# Side-chain swaps in a minibinder for translocon-associated protein subunit beta

The target was translocon-associated protein subunit beta from Attini.

Target sequence: MKWHILFIALTVLCATIYAEEEEEAARLLVSKQILNKYLVENMDIVIKYTIYNTGNVAALEVEITDNSFHPDHFTHVSGELNARIDRVPPYTNVSHTVVVRPRKFGYFNFTSAEVLYRRKEDAPRLQVAVSSEPGEGLIVAYRDYDKQFSSHVSYKIDIAEKRE

Starting binder: MSKKFESPEEFKEEIVEKLKEALKELFGDDPEDIEVEIEGQKVKLDGNLPAVYVKIIKDGEEIDINLLPSKSSAEIFVEILKRRLR

In silico complex, binder last:
Amino acid sequence: MKWHILFIALTVLCATIYAEEEEEAARLLVSKQILNKYLVENMDIVIKYTIYNTGNVAALEVEITDNSFHPDHFTHVSGELNARIDRVPPYTNVSHTVVVRPRKFGYFNFTSAEVLYRRKEDAPRLQVAVSSEPGEGLIVAYRDYDKQFSSHVSYKIDIAEKRE
Amino acid sequence: MSKKFESPEEFKEEIVEKLKEALKELFGDDPEDIEVEIEGQKVKLDGNLPAVYVKIIKDGEEIDINLLPSKSSAEIFVEILKRRLR
């Protein structure tokens, strides 16, 4: 066995081991959160998407798509449900906020958003990250919410009137 | 509130199971054409969450699908997988 062959094999082995320990790519994880403690019919619901890049390269052409807020059930107030972010640096996060209003009361299942991204500059295709989901929430009817608030005002007035 | 998984291992096990089912549906008993790497990791985001990273290599093309836990994440994963592998 010649020394040149042994040296070449050792060099290739070291380079292979070193390269396999760290892939150069973006790696996105996405959370989707409803920031409101209580959900009320015809009142603002604040949705926050946080995109975390746990990879060592910036994510490019990042596109958030959330088709779960159908117009029959929600009024769009602000923020983009299909948002584009040019770049998410390595080991950082960015957030995007959307505001909607539910048209109907009752239980609603808040599902995931999908995020597409290019994992590095010359990658031939976009990769996918699926957000966490907020889950099922109860949207309270406006009259029930308003009754609670009106009740507090009425109670204060009633106390004052009962001084007699 | 539908917290399905507390550990990356539990989440990974469900994704692996769904992956096997989907691959069998798409390709039958011919798995040698597809390489899969699956990693589970607990990540500190807005809480300690289990994450699953799926990398699929088919015909020299790499497909990454990254998941945080949700009630529907397994179904969404299968939908994306079938769309990307056809």

Every structure and outcome here came from computational prediction, and nothing was measured in a laboratory.

## 1. Y53→Q/I80→Y/R84→N

The starting binder served as the first template, meaning the best design so far. Its Y53, on strand 2, lay against target R27 and L29. On helix 2, I80 touched target V128, and R84 hydrogen-bonded to the backbone of target L126.

Predicted binding was greatly reduced. The candidate could not be placed reliably, so its contacts were unknown. Removing an aromatic ring and enlarging a hydrophobic contact residue could each have hurt.

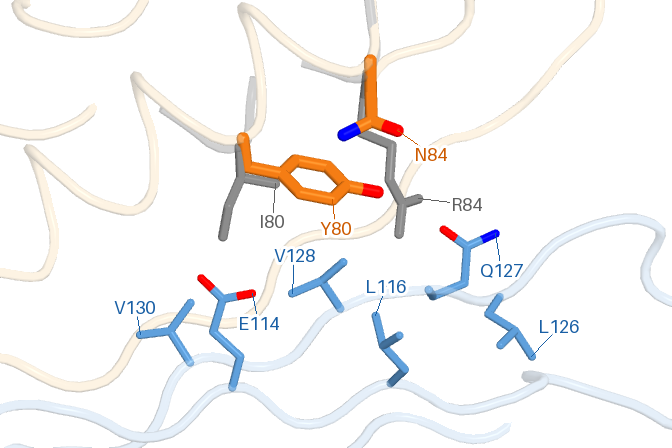
Swaps I80→Y/R84→N overlaid on the template's pose near target L126, V128 and V130, with old side chains gray, new ones orange and target residues blue. In every panel, a dashed line is a polar contact in that particular model; the description keeps to bonds found in a majority of the models.

## 2. L67→P/P69→N/I80→R

Binder L67, on strand 3, rested on target V130, loop residue P69 grazed target S132 and E133, and I80 met target V128.

This candidate was a far poorer predicted binder, with no dependable docking arrangement. Proline lacks a backbone NH and may have distorted strand 3, which paired with a target strand. Arginine also brought charge to a hydrophobic contact.

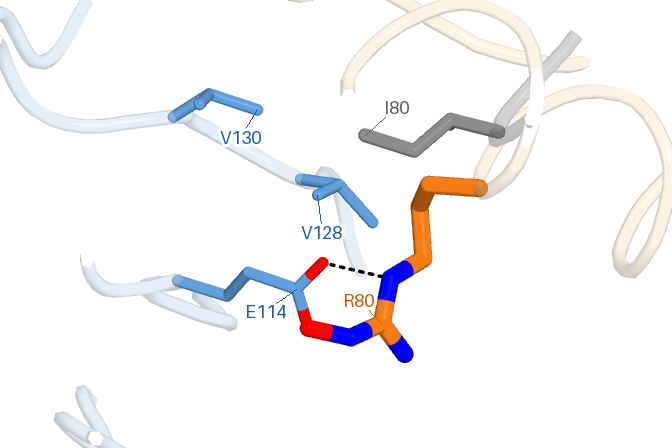
I80→R beside target E114, V128 and V130.

## 3. E39→Y/D46→M

On binder strand 1, E39 formed a salt bridge with target R27. Loop residue D46 hydrogen-bonded to target Q33.

Predicted binding fell sharply, and no trustworthy complex emerged. Tyrosine cannot form a salt bridge and methionine is a weak hydrogen-bond partner, so either loss might have mattered.

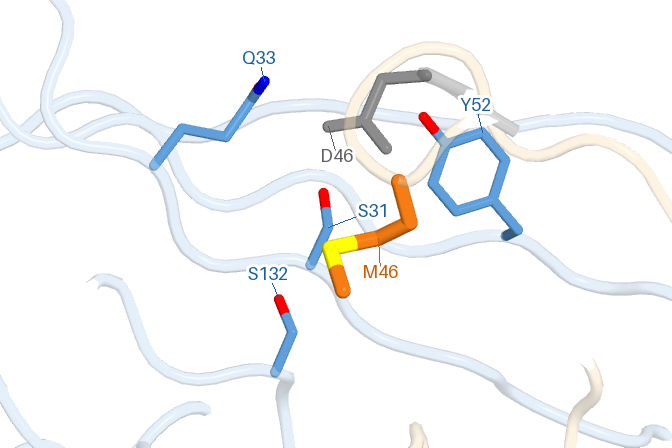
D46→M overlaid on the template's pose near target S31, Q33 and Y52.

## 4. E39→D/A51→Q

Both swaps lay near one target strand: binder E39 paired with target R27, and A51, on binder strand 2, sat against target L29.

The result was a much poorer predicted binder whose position remained uncertain. Aspartate kept the charge with less reach, while glutamine may have been too large and polar for the space beside the leucine.

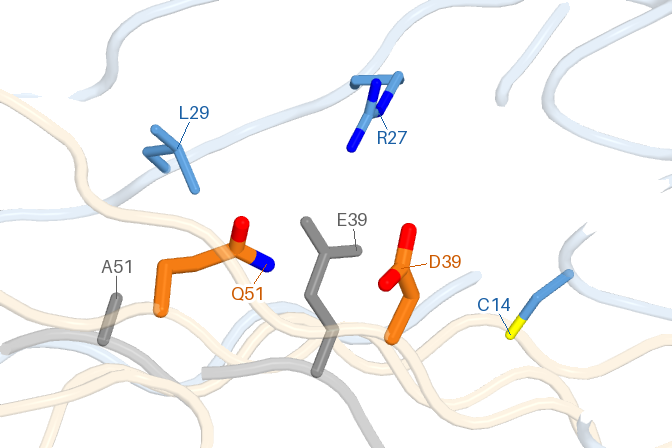
E39→D/A51→Q with target R27 and L29.

## 5. D64→E/L67→I

Binder D64, on strand 3, lay against target Q127 and made backbone hydrogen bonds to target Q127 and V128. Binder L67 covered target V130.

Predicted binding was strongly reduced. The binder moved, and E64 kept those backbone bonds while reaching a salt bridge with target R27, but I67 only skimmed V130. Isoleucine branches closer to the backbone than leucine, which may have spoiled the fit. A new salt bridge did not guarantee a better interface.

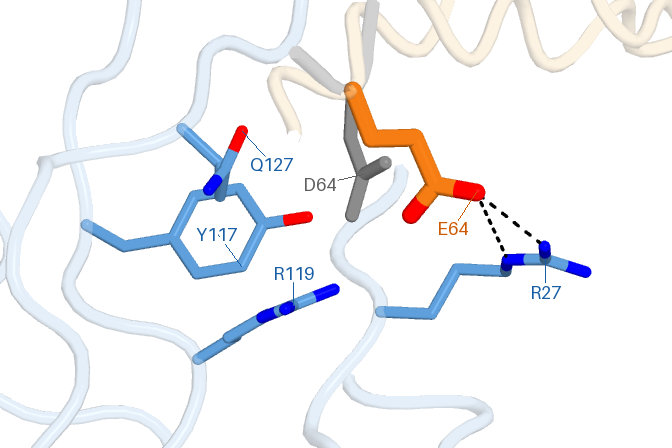
D64→E among target R27, Y117, R119 and Q127.

## 6. Q41→E/D64→N

Binder Q41, on strand 1, had no consistent target partner, whereas D64 joined the strand pairing at target Q127 and V128.

Predicted binding improved, and this candidate became the template. N64 preserved the backbone bonds and lay against target R119 as well as Q127. E41 brushed target R27, and binder K55 lost its salt bridge with target E23. The added contact at R119 may have helped, as may an acid near R27, but the swaps were not tested separately.

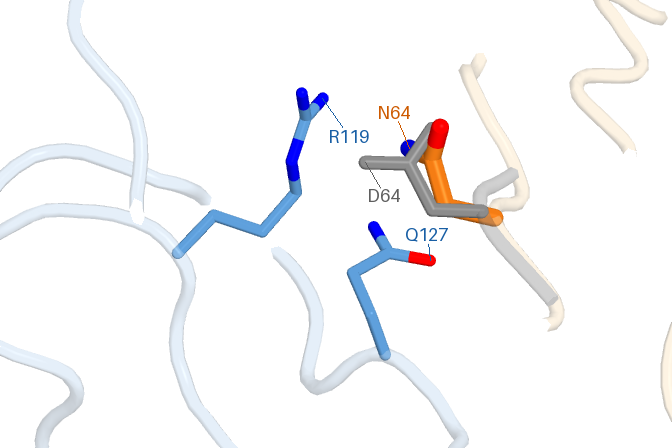
D64→N next to target R119 and Q127.

## 7. M1→S/K20→E/I76→L

Neither M1, at the binder's N-terminus, nor K20, on helix 1, regularly met the target. I76, on helix 2, touched target V130.

The candidate was a better predicted binder and replaced the template, carrying all three swaps forward. L76 spread across target S112, E114 and V130. Binder S72 gained contacts with target T111 and S112, and binder I65 with target V128, although the salt bridge from binder E39 and a backbone bond from K71 disappeared. Leucine plausibly seated the helix better, though indirect effects of the other swaps could not be excluded.

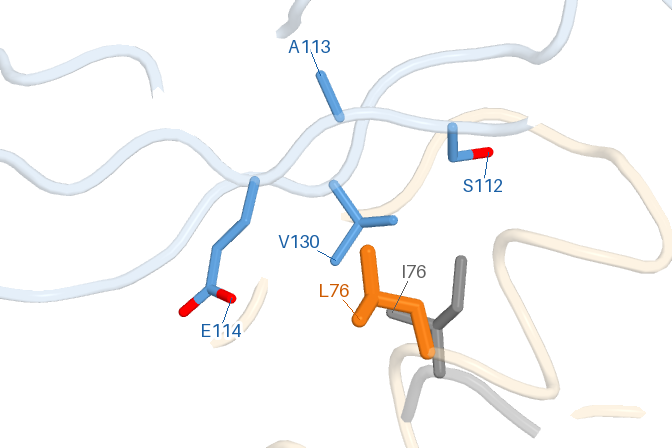
I76→L facing target S112, A113, E114 and V130.

## 8. V16→E/R84→L

V16, on binder helix 1, made no lasting target contact. Binder R84 bonded to the backbone of target L126 but stood near the positive charge of target R125.

Predicted binding was essentially unchanged, so the template stayed. L84 only lightly met target R125 and V128. Relief of charge repulsion may have offset the lost hydrogen bond, or neither contributed much.

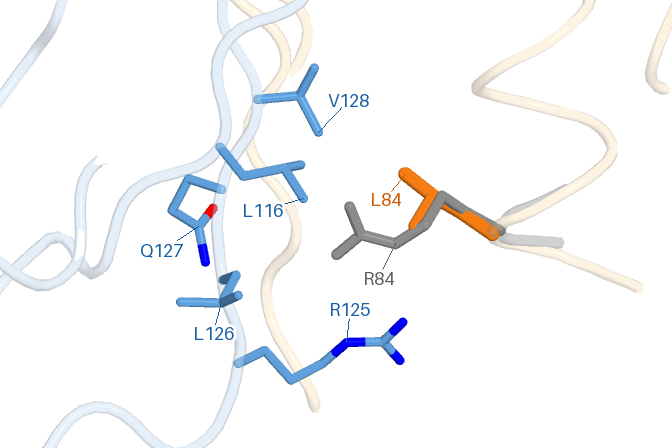
R84→L near target R125, L126 and V128.

## 9. Y53→S/S70→T/L76→V

Binder Y53 covered target R27 and L29, loop residue S70 bonded to target S112 and touched E133, and binder L76 spanned target S112, E114 and V130.

Predicted binding dropped steeply, leaving no credible placement. Serine and valine were both smaller than the residues they replaced, so packing may have thinned at two separate patches. The effect of threonine could not be distinguished.

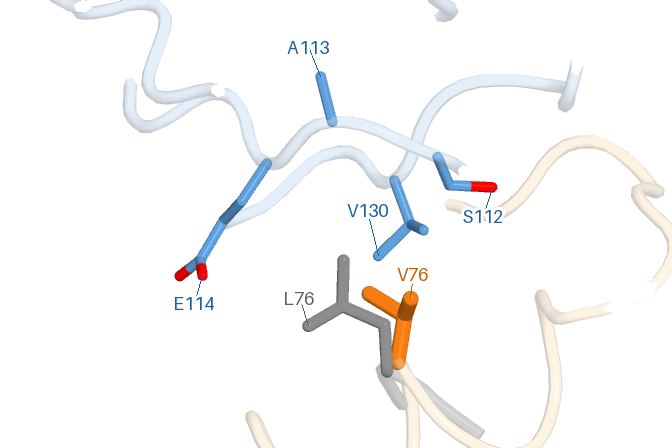
L76→V overlaid on the template's pose beside target S112, E114 and V130.

## 10. D46→V/S72→D

Binder D46 hydrogen-bonded to target Q33. Near the start of binder helix 2, S72 touched target T111 and hydrogen-bonded to target S112 and E133.

A far poorer predicted binder resulted. V46 leaned on target Y52 instead, binder L45 left target L29, and D72 retained only a faint contact with target E133. Aspartate cannot donate a hydrogen bond as serine's hydroxyl does and would be repelled by E133, which probably contributed.

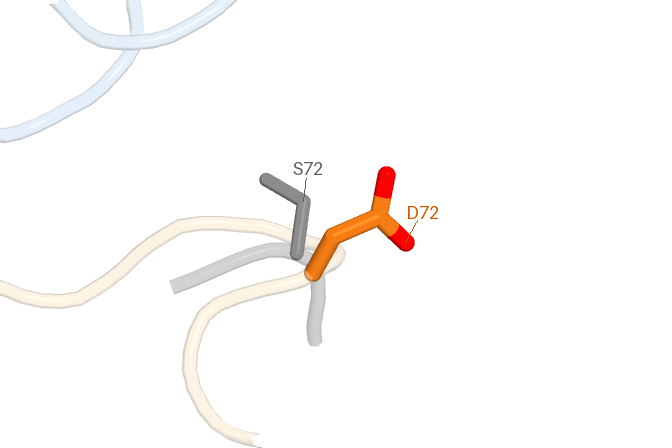
S72→D with the old binder overlaid on the new pose and no target residue near enough to draw.

## 11. I63→K/I65→E/L76→K

On binder strand 3, I63 grazed target Q127 and I65 rested on target V128. Binder L76 lay over target S112, E114 and V130.

Predicted binding was heavily reduced, and the binder settled differently. K63 skimmed target R125, E65 formed a salt bridge with target R119 but approached acidic E23, and K76 held only target S112. Binder A51 and Y53 both left target L29. Charged residues apparently made poor substitutes for the hydrophobic cover over the target's valines.

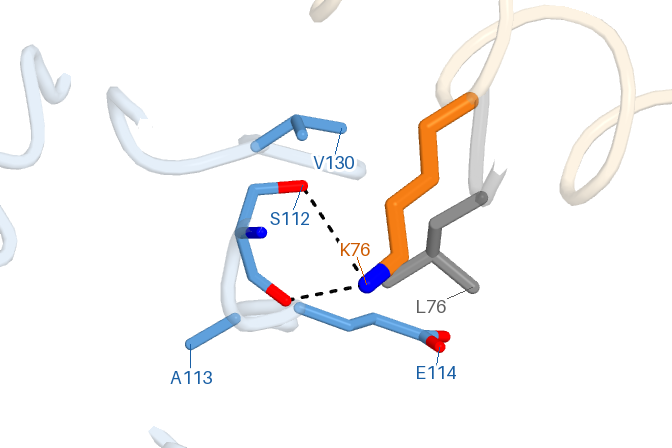
L76→K with target S112, E114 and V130.

## 12. Y53→L/E62→A

Binder Y53 contacted target R27 and L29. On binder strand 3, E62 sat near acidic target E23, formed a salt bridge with target R119 and bonded through its backbone to target Q127.

This was a much poorer predicted binder. L53 kept R27 but missed L29, as did binder A51, while A62 made only glancing contact with target R125 and Q127. Leucine may have lacked the ring's breadth, and losing the bonds at position 62 could have added to the cost.

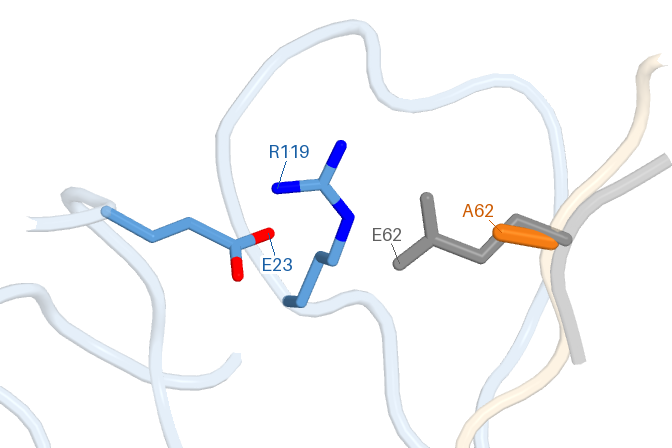
E62→A near target E23 and R119.

## 13. N64→H/L68→F

Binder N64 lay against target R119 and Q127. Farther along strand 3, L68 nestled among target L29, V30 and S132 and paired its backbone with target V130.

Predicted binding declined severely as the binder changed position. H64 kept its contacts and added a hydrogen bond to target R119. F68, however, touched only target S131 and S132 and lost the backbone pairing, while binder N66 lost its bond to target Y117. The bulky phenylalanine was the likelier cause.

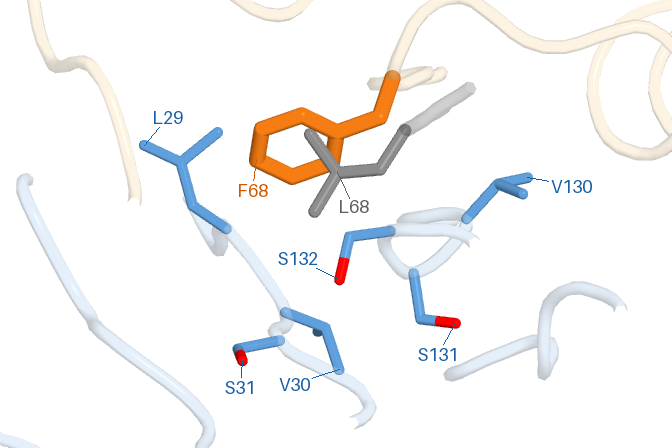
L68→F among target L29, V30, V130, S131 and S132.

## 14. Y53→R/E61→D/R84→Q

Binder Y53 lay across target R27 and L29, strand 3 residue E61 formed a salt bridge with target R125, and binder R84 bonded to the backbone of target L126.

Predicted binding was reduced. R53 placed a positive charge near target R27 and abandoned L29, and the shorter D61 touched target R125 without the salt bridge. Q84 hydrogen-bonded to R125 and met target V128. Since position 84 had already tolerated leucine, the other swaps seemed more likely to be responsible.

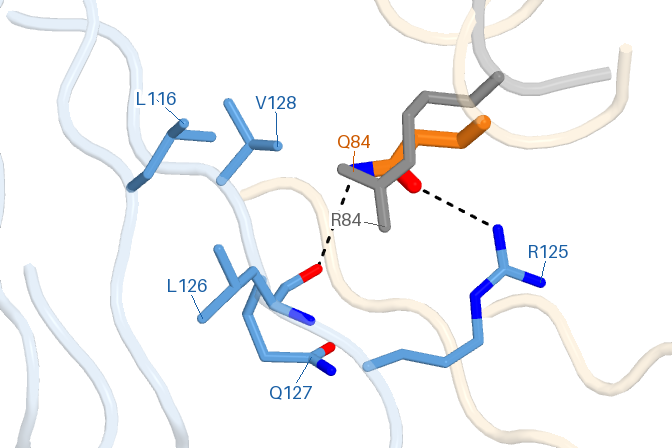
R84→Q beside target R125, L126 and V128.

## 15. I63→L/N64→Y

On binder strand 3, I63 brushed target Q127, while N64 lay against target R119 and Q127 and paired its backbone with target V128.

The candidate was a better predicted binder and became the template. L63 remained marginal, whereas Y64 kept the existing contacts and hydrogen-bonded to target R119. Binder E62 lost its salt bridge to that arginine, and binder S73 left target V130. Aromatic rings sit well against arginine, which may explain the gain. Histidine had made similar contacts, but its partner swap, L68→F, may have masked any benefit.

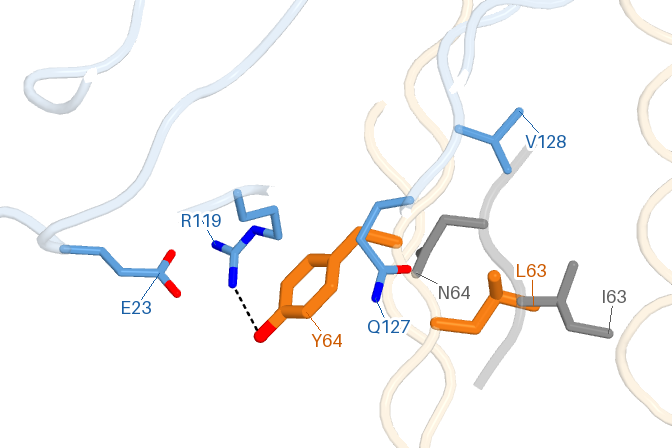
I63→L/N64→Y with target E23, R119, Q127 and V128.

## What the predictions favored

Candidate 15 was the best overall, a far better predicted binder than the start, with a confidently modelled interface. It carried M1→S/K20→E/Q41→E/I63→L/D64→Y/I76→L.

Final binder: SSKKFESPEEFKEEIVEKLEEALKELFGDDPEDIEVEIEGEKVKLDGNLPAVYVKIIKDGEELYINLLPSKSSAELFVEILKRRLR

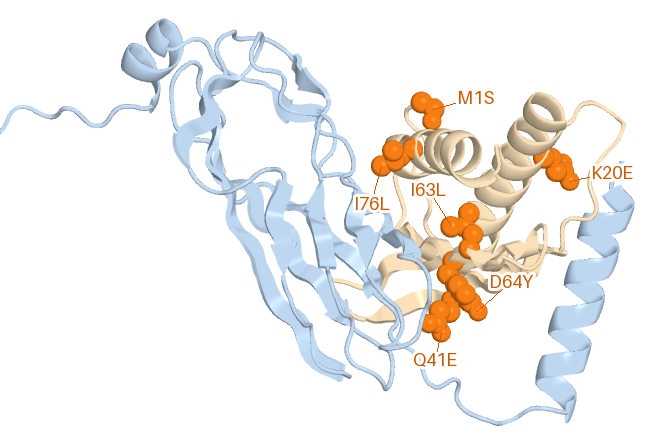
The final complex, with the target pale blue, the binder pale orange and side chains that differ from the start as orange spheres.

Because swaps always came in groups, preferences at single positions remained inferences. The predictions favored binder strand 3 pairing with target V128 and V130 through positions 64, 66 and 68. Tyrosine suited position 64 beside target R119, N66 bonded to target L28 and Y117, and leucine fitted position 68.

Hydrophobic cover was favored on both sides of that pairing. Binder V43, L45, a small A51 and an aromatic Y53 surrounded target L29, and every candidate replacing Y53 fared worse. Binder I65, L67, L76 and I80 covered target V128 and V130.

Around the edges, the favored designs kept the small hydroxyl of binder S72 near target S112 and E133, along with binder D46, E61 and R83 facing target Q33, R125 and E114, respectively. Position 84 appeared more permissive. The predictions argued against proline in the pairing strand, extra bulk at binder positions 51 and 68, like charges beside target R27 or E133, and trading hydrophobic contacts for charged ones.